# Reshaping a nanobody against a DUF2188 protein

The target is a DUF2188 domain-containing protein from Cupriavidus.

Target sequence: MLGDFVVLPARGGWALKVDGAATAILEYETREEAASIGALMAARRGVSLLIWDEDGGCACVQACAPTLP

Starting nanobody, numbered sequentially rather than by an antibody scheme: DVQLVESGGGLVQPGGSLRLSCAYSGSTSTFKMEDWYRQAPGKERELVAGILILDDDSADSTNYADSVKGRFTISRDSAKNTVYLQMNSLKPEDTAVYYCNALGLVNKRIRDYWGQGTQVTVSS

Structure prediction before any mutation:
Amino acid sequence: MLGDFVVLPARGGWALKVDGAATAILEYETREEAASIGALMAARRGVSLLIWDEDGGCACVQACAPTLP
Amino acid sequence: DVQLVESGGGLVQPGGSLRLSCAYSGSTSTFKMEDWYRQAPGKERELVAGILILDDDSADSTNYADSVKGRFTISRDSAKNTVYLQMNSLKPEDTAVYYCNALGLVNKRIRDYWGQGTQVTVSS
């Protein structure tokens, strides 16, 4: 969806980016690191996080309304 | 460390305008999100507007809650380490404590920074 975040493979690791954007917000060595940060950011924005695997599969992590401290 | 200080809140009549400021002290080079939130009495804190800082030299991405689109404008002055929220056409339902927030990454770990809040009251 427009404005959603994605985690996808990148050279040397995993990238977190806005879906459809040319550049990454962050890059990490592991998918788990990128997904952890991406889930937090997506929840704060009220959007979804899409997590790709290495063979082209995709899992959606539904973002909830922001939970504040 | 990093500190955030809000200012510019106050009492205003419906249809009026206010400009909130959030001054950041300390190192801000790790920030990825610079956001404004608000919390009305008896309600959960909600995102009002935010700036997502991209990993290249392209323009920053902004986002707004549907309830404020067209009325509020978020902007950043990186030279002054300040984020502004221009609030126009204010309505009674905009009454809340407004908080600035910055989310940074230090050594690949999240650092979450909040101000103390500034009261905005829209009442006749």

Every structure and binding outcome here is a computed prediction, with no experimental measurement behind it.

## 1. Asn107→Arg

The first mutant puts a long, positive side chain in the binder's CDR3. The parent, which is the best design so far, has no reliable pose on the target, so Asn107 has no known partners.

What this swap does to predicted binding is essentially nothing. The pose remains uncertain, and the parent stays.

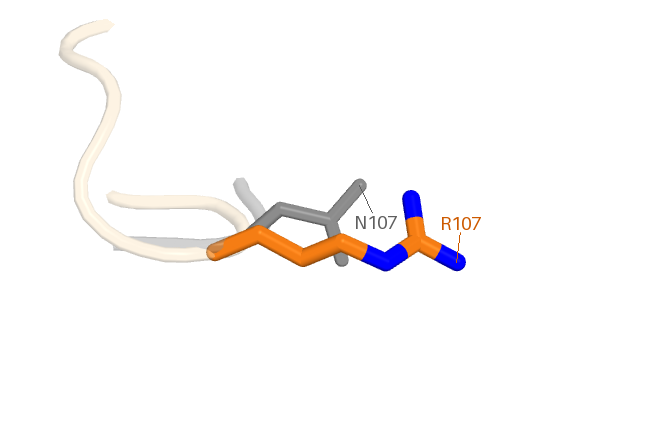
Close-up of Asn107→Arg, with no target residue near enough to draw; in the close-ups the old side chain is gray, the new one orange and target residues blue. Each close-up shows one of several predicted models, with close polar atoms joined by dashes; some don't hold up in repeat predictions, and the text doesn't count them.

## 2. Met33→Glu

In CDR1, an acid replaces a hydrophobic methionine whose contacts are likewise unknown.

With this swap, the complex is expected to form about as readily as the parent's. No dependable pose emerges to show what the charge does, and the swap is set aside.

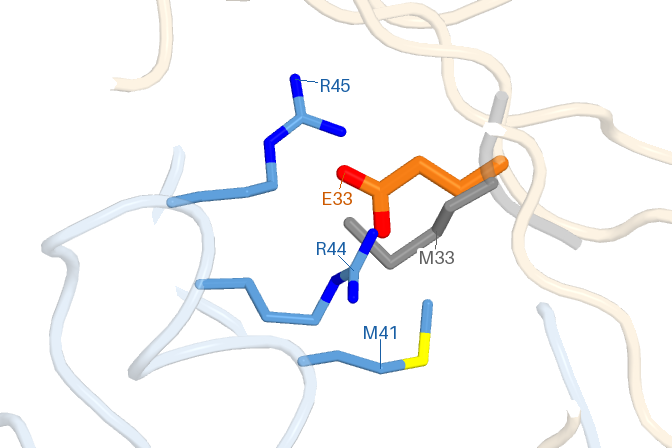
Binder Met33→Glu with target Met41, Arg44 and Arg45.

## 3. Lys108→Thr

This swap shortens a CDR3 side chain and removes its positive charge. Lys108 has no assignable contacts yet.

Against the parent, the mutant is predicted to be an unchanged binder. Its placement is still unresolved, so the starting design remains the parent.

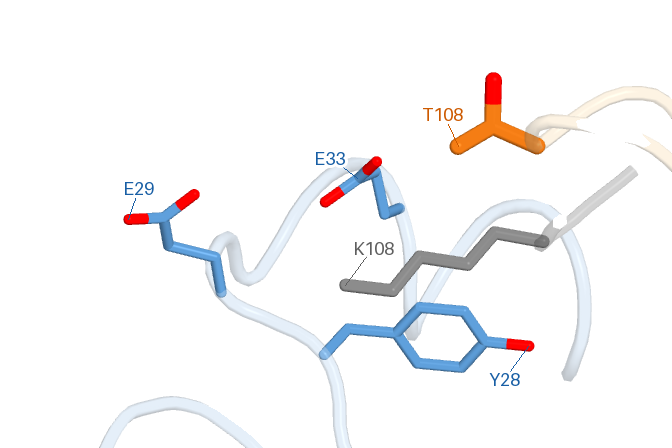
Binder Lys108→Thr with target Tyr28, Glu29 and Glu33.

## 4. Leu52→Ile

Leu52 in CDR2, also without known partners, becomes its isomer, moving the side-chain branch closer to the backbone.

The swap may render the binder more potent, according to the prediction, and the mutant becomes the parent. A defined pose appears, with Ile52 nestled against target Phe5, Val18, Ile25 and Arg45. The stiffer, β-branched shape plausibly suits this largely hydrophobic patch.

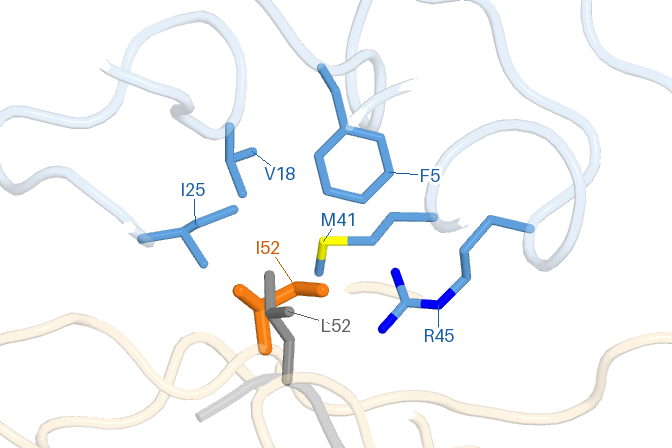
Binder Leu52→Ile with target Phe5, Val18, Ile25, Met41 and Arg45.

## 5. Ile110→Tyr

Ile110 in CDR3 rests on Ile37 and Leu40 of the target's helix. The swap introduces an aromatic ring.

This mutant is modelled as binding less tightly than the parent and is dropped. Tyr110 keeps the same partners, but binder Lys32 and Asp55 lose their hydrogen bonds to the backbone of target Ile25 and Ala24, and Asp55 no longer sits near the like-charged target Glu27. In this parent, the ring may shift the binder away from the target's strand.

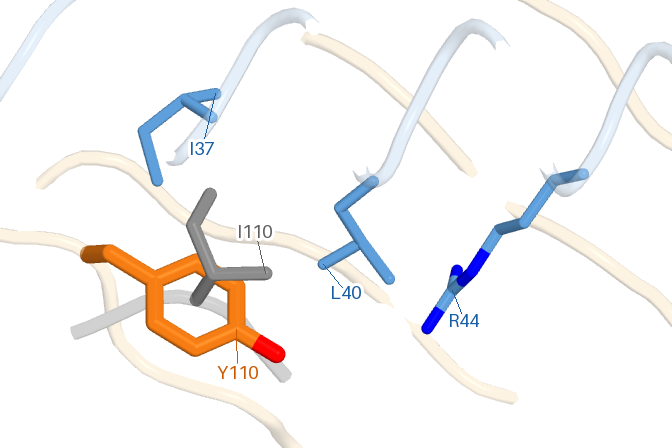
Binder Ile110→Tyr with target Ile37, Leu40 and Arg44.

## 6. Asp56→Ser

Asp56 in CDR2 leans against Thr23 in a target loop. Serine is smaller and uncharged.

In predicted binding, the swap makes the binder inferior to the parent, which is kept. Ser56 finds no lasting partner, binder Lys32 and Asp55 lose their backbone hydrogen bonds to the target, and Leu54 leaves target Ile25. This wider loosening may matter more than the Thr23 contact itself.

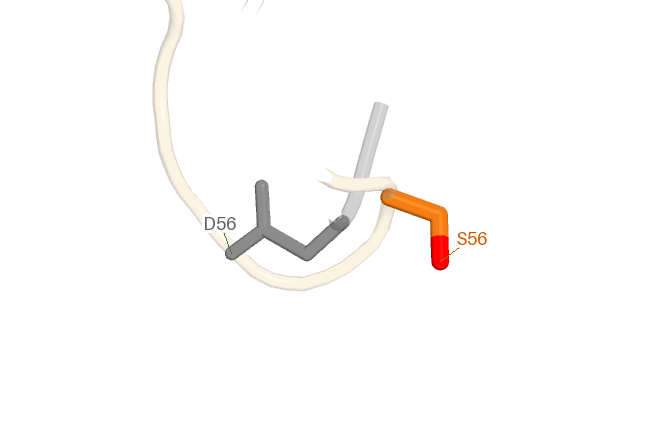
Close-up of Asp56→Ser, with the old binder laid onto the new pose and no target residue near enough to draw.

## 7. Asp112→Phe

Asp112 in CDR3 forms a salt bridge with Arg44 on the target's helix. A nonpolar ring takes its place.

The computed effect is to reduce binding, and the swap is rejected. The mutant no longer settles into a reliable pose, suggesting that the charge pair helps anchor the binder.

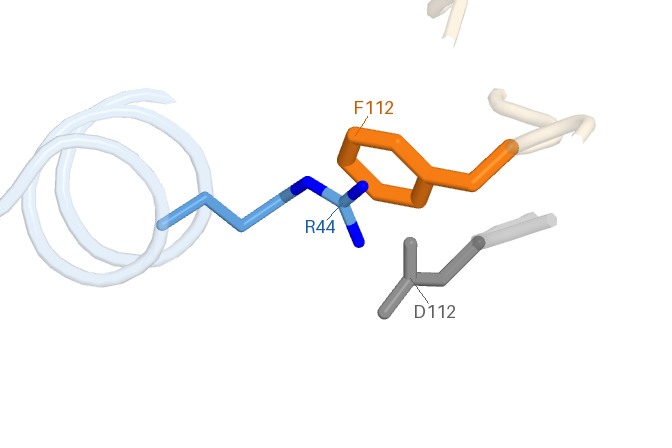
Binder Asp112→Phe with target Arg44.

## 8. Met33→Glu, Asp55→Leu and Leu105→Val

In the parent, CDR1 Met33 touches target Met41, Arg44 and Arg45. CDR2 Asp55 makes a backbone-to-backbone hydrogen bond with target Ala24 but lies near the negative Glu27. CDR3 Leu105 contacts target Leu26.

With these swaps, the complex is predicted to form more readily, and all three are carried forward.

Binder Glu33 forms salt bridges with both arginines. Leu55 keeps the backbone bond and lies along target Ala24, Ile25, Leu26 and Glu27, replacing a likely repulsion with packing. Val105 touches target Ile37 as well as Leu26. Elsewhere, binder Asp35 pairs with Arg44, Ser61 meets Val18 and Asn63 hydrogen-bonds to Arg45, while binder Tyr37 loses a bond to the Arg44 backbone. No single swap can take the credit: Met33→Glu alone made no difference earlier, though that parent lacked a defined pose.

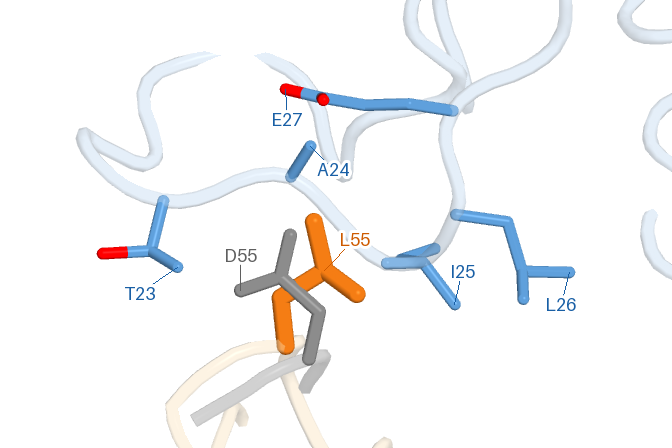
Binder Asp55→Leu with target Thr23, Ala24, Ile25, Leu26 and Glu27.

## 9. Ile52→Thr

Ile52 sits against target Phe5, Val18, Ile25 and Arg45. Threonine is also β-branched, but smaller and polar.

The swap is predicted to leave binding about unchanged, so the parent stays. Thr52 gives up Phe5, keeps Val18 and Ile25, and hydrogen-bonds to Arg45. The backbone of binder Ile51 also bonds to that arginine, while Asn63 lets go. The new polar contacts may offset the lost packing.

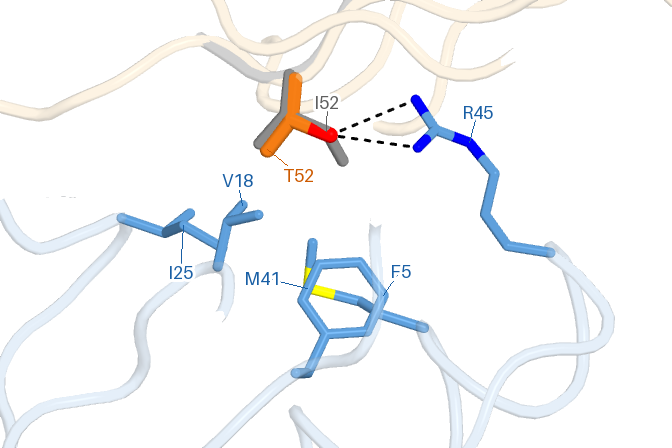
Binder Ile52→Thr with target Phe5, Val18, Ile25, Met41 and Arg45.

## 10. Val105→Trp

Val105 lies between Leu26 on the target's strand and Ile37 on its helix. Tryptophan adds considerable bulk.

This may render the binder less potent, by the prediction, and valine is retained. Trp105 additionally reaches target Tyr28, and binder Tyr37, Leu103 and Ile110 gain contacts with the helix. However, binder Glu33 loses its salt bridge to Arg44 and Asn63 its bond to Arg45. The ring seems to buy packing at the expense of the polar network.

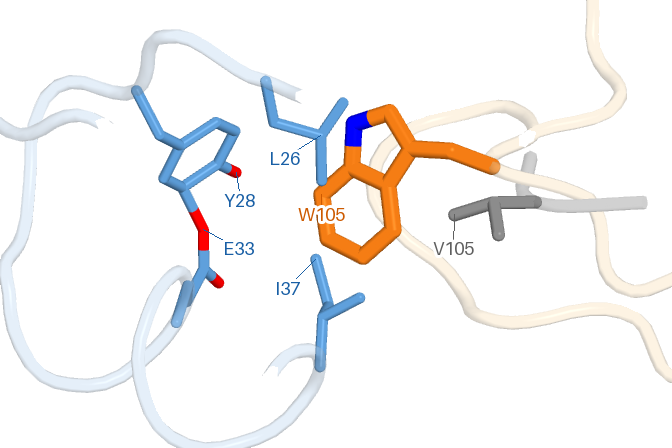
Binder Val105→Trp with target Leu26, Tyr28, Glu33 and Ile37.

## 11. Ile52→Thr, Leu54→Ala and Lys108→Leu

Ile52 occupies its hydrophobic patch, its CDR2 neighbor Leu54 touches target Thr23 and Ile25, and Lys108 forms a salt bridge with target Glu33.

This mutant is expected to bind about as tightly as the parent, and none of its swaps is kept. Thr52 repeats its exchange of Phe5 packing for an Arg45 hydrogen bond. Ala54 reaches only Thr23, while Leu108 trades the salt bridge for packing against target Tyr28, Glu33 and Ile37. Either these changes matter little, or their effects cancel.

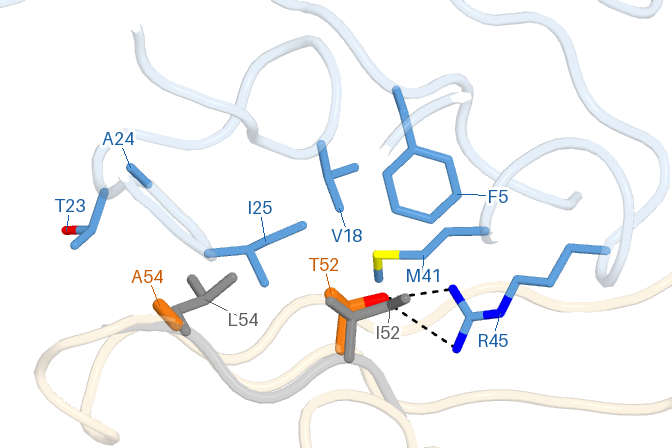
Binder Ile52→Thr and Leu54→Ala with target Phe5, Val18, Thr23, Ala24, Ile25, Met41 and Arg45.

## 12. Ile52→Ala

Here the side chain touching target Phe5, Val18, Ile25 and Arg45 is cut back to a methyl group.

In modelled binding, this makes the binder far inferior to the parent, and Ile52 stays. Ala52 reaches only Ile25, binder Asp56 leaves Thr23, and Asn63 loses its bond to Arg45. Unlike threonine, alanine offers no hydrogen bond in return for lost packing. Together with the leucine result, this suggests the site prefers a β-branched side chain.

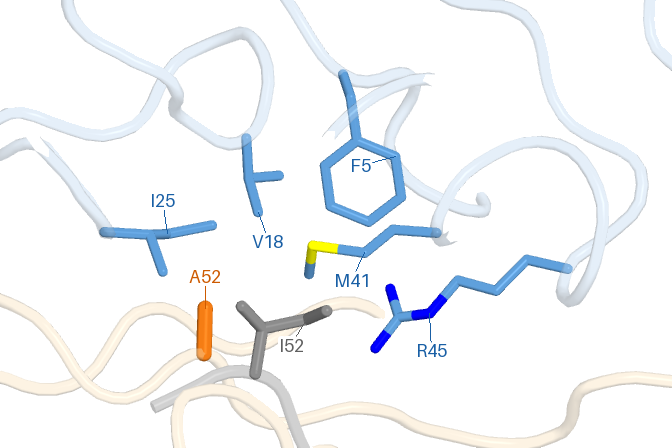
Binder Ile52→Ala with target Phe5, Val18, Ile25, Met41 and Arg45.

## 13. Lys108→Arg

Lys108 packs against target Glu33 and pairs with its charge. Arginine is also positive.

The swap does essentially nothing to predicted binding and is not adopted. Arg108 reproduces both the packing and the salt bridge, so it appears to add nothing new.

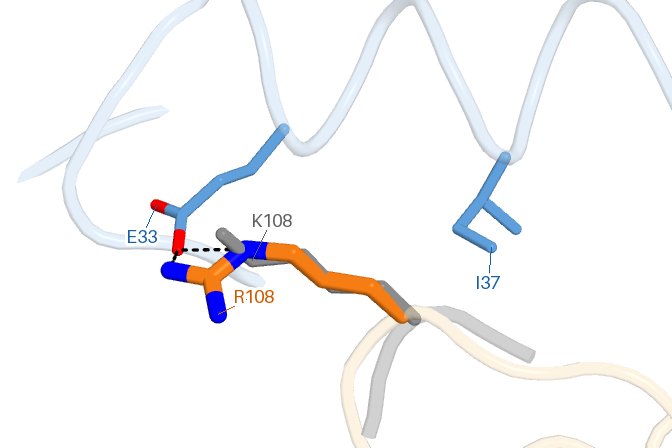
Binder Lys108→Arg with target Glu33 and Ile37.

## 14. Asp35→Gln, Leu54→Pro and Asp112→Tyr

Asp35 in CDR1 forms salt bridges with target Arg44 and Arg45, and Asp112 also pairs with Arg44. Leu54 contacts target Thr23 and Ile25.

With these swaps, the complex is computed to form less readily, so the parent stands. Gln35 manages only a hydrogen bond to Arg44, Tyr112 rests against target Arg44 and Pro69, and Pro54 loses Ile25. Binder Ser58, Ser61 and Ile110 gain contacts, but Val105 leaves target Leu26. Removing acids from around the arginines is a likely cause, consistent with Asp112→Phe, although proline could also distort CDR2.

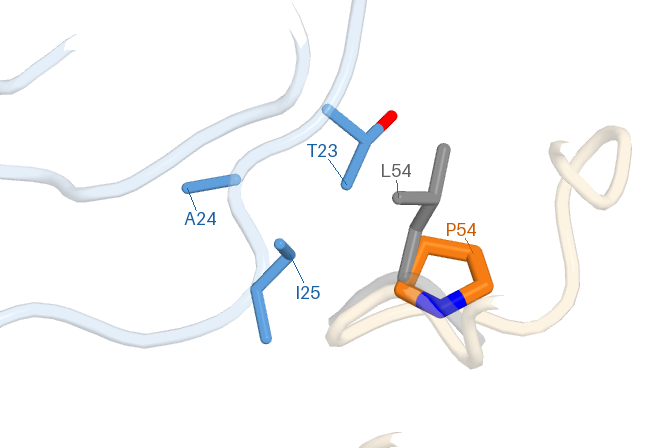
Binder Leu54→Pro with target Thr23, Ala24 and Ile25.

## 15. Ile110→Tyr

This swap returns on a parent that now carries Glu33, Leu55 and Val105. Here Ile110 touches only target Leu40.

The mutant is predicted to be a better binder and becomes the parent. Tyr110 stays on Leu40, binder Leu103 joins it there, and binder Glu33 packs against Arg44. The strand hydrogen bonds survive this time, perhaps because the intervening swaps hold the binder more firmly. A swap's value can reverse when its surroundings change.

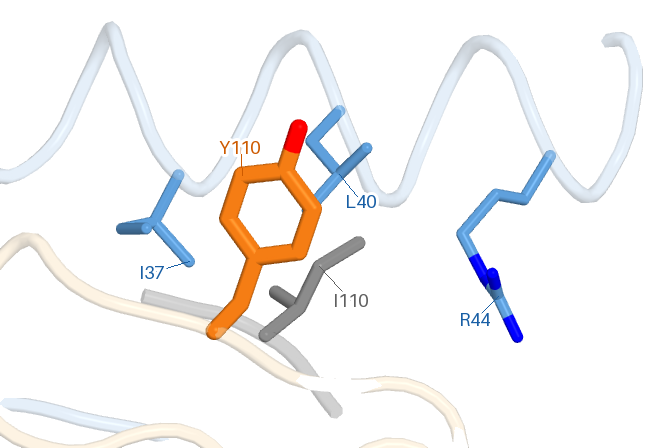
Binder Ile110→Tyr with target Ile37, Leu40 and Arg44.

## 16. Asn107→Arg

With the binder now in a defined pose, Asn107 hydrogen-bonds through its backbone to target Tyr28.

Arginine here may leave the binder equally potent, according to the prediction, and the parent is kept. Arg107 preserves the backbone bond and adds a salt bridge to target Glu33. Surface charge pairs compete with water, which may explain the lack of benefit.

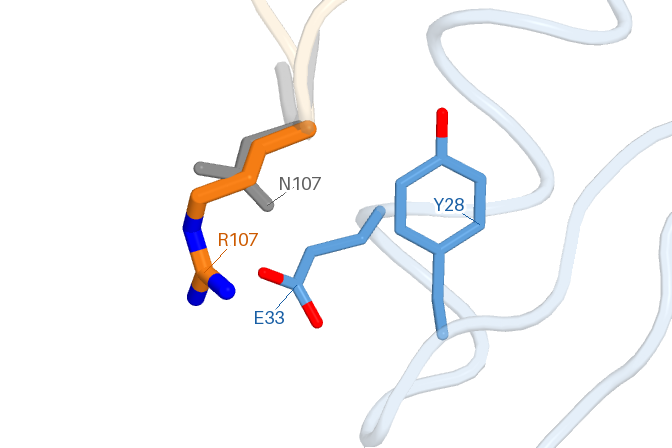
Binder Asn107→Arg with target Tyr28 and Glu33.

## 17. Glu34→Asn, Asp56→Asn and Lys108→Thr

Glu34 in CDR1 has no persistent target partner, and Asp56 touches target Thr23. In this parent, Lys108 only grazes target Tyr28, Glu33 and Ile37.

This mutant is predicted to bind more tightly, and all three swaps are kept. Neither asparagine holds a steady contact, while Thr108 settles against target Glu33. Binder Glu33 gains packing on Arg45 and framework Tyr37 meets target Leu68, though Ser61 leaves Val18. These contacts do not clearly explain the gain or identify the swap responsible.

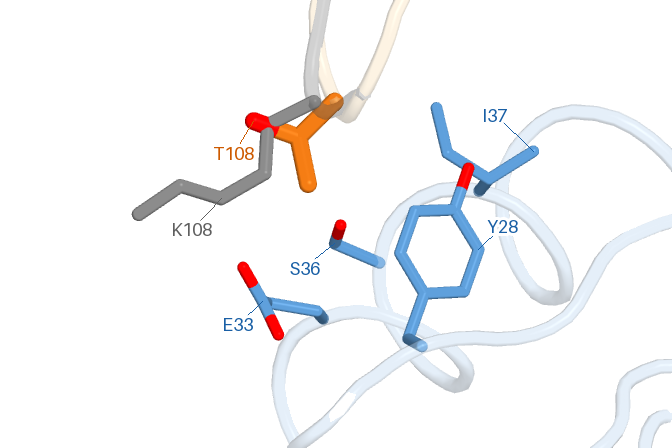
Binder Lys108→Thr with target Tyr28, Glu33, Ser36 and Ile37.

## The resulting design

The best design overall carries Met33→Glu, Glu34→Asn, Leu52→Ile, Asp55→Leu, Asp56→Asn, Leu105→Val, Lys108→Thr and Ile110→Tyr. It is predicted to bind far better than the start, with a confidently modelled interface.

Its sequence is: DVQLVESGGGLVQPGGSLRLSCAYSGSTSTFKENDWYRQAPGKERELVAGIIILLNDSADSTNYADSVKGRFTISRDSAKNTVYLQMNSLKPEDTAVYYCNALGVVNTRYRDYWGQGTQVTVSS

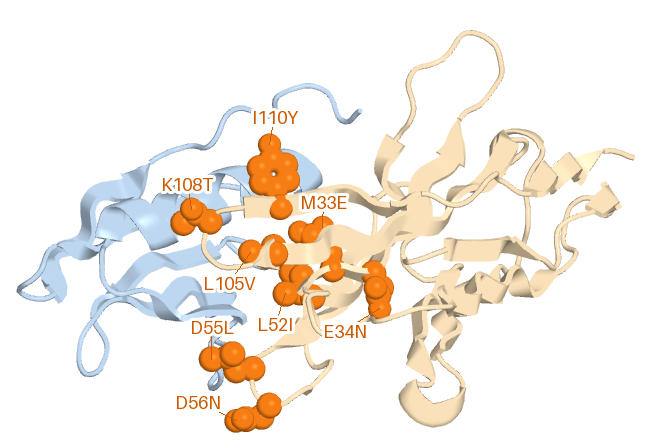
The whole final complex, with the target pale blue, the binder pale orange and side chains that differ from the start as orange spheres.

## What this target wants from a binder

The predictions favor acids around target Arg44 and Arg45, supplied by binder Glu33, Asp35 and Asp112 and supported by hydrogen bonds from Asn63 and Asn101. They also favor a β-branched residue at binder position 52, where isoleucine fills the patch by target Phe5, Val18 and Ile25 and threonine does about as well.

Along the target's strand, the preferred design pairs hydrogen bonds from binder Lys32, Leu55 and Asn107 with packing from Leu54 and Leu55. A compact hydrophobic residue at binder position 105 spans target Leu26 and Ile37. Binder Leu103 and Tyr110 cover target Leu40, though the tyrosine helps only in the later parent.

The predictions argue against alanine at binder position 52, tryptophan at 105, an aromatic in place of Asp112 and, in the one parent tested, serine at 56. An acid at 55, beside target Glu27, is probably best avoided too. Arginine at binder position 107 or 108 brings no predicted gain.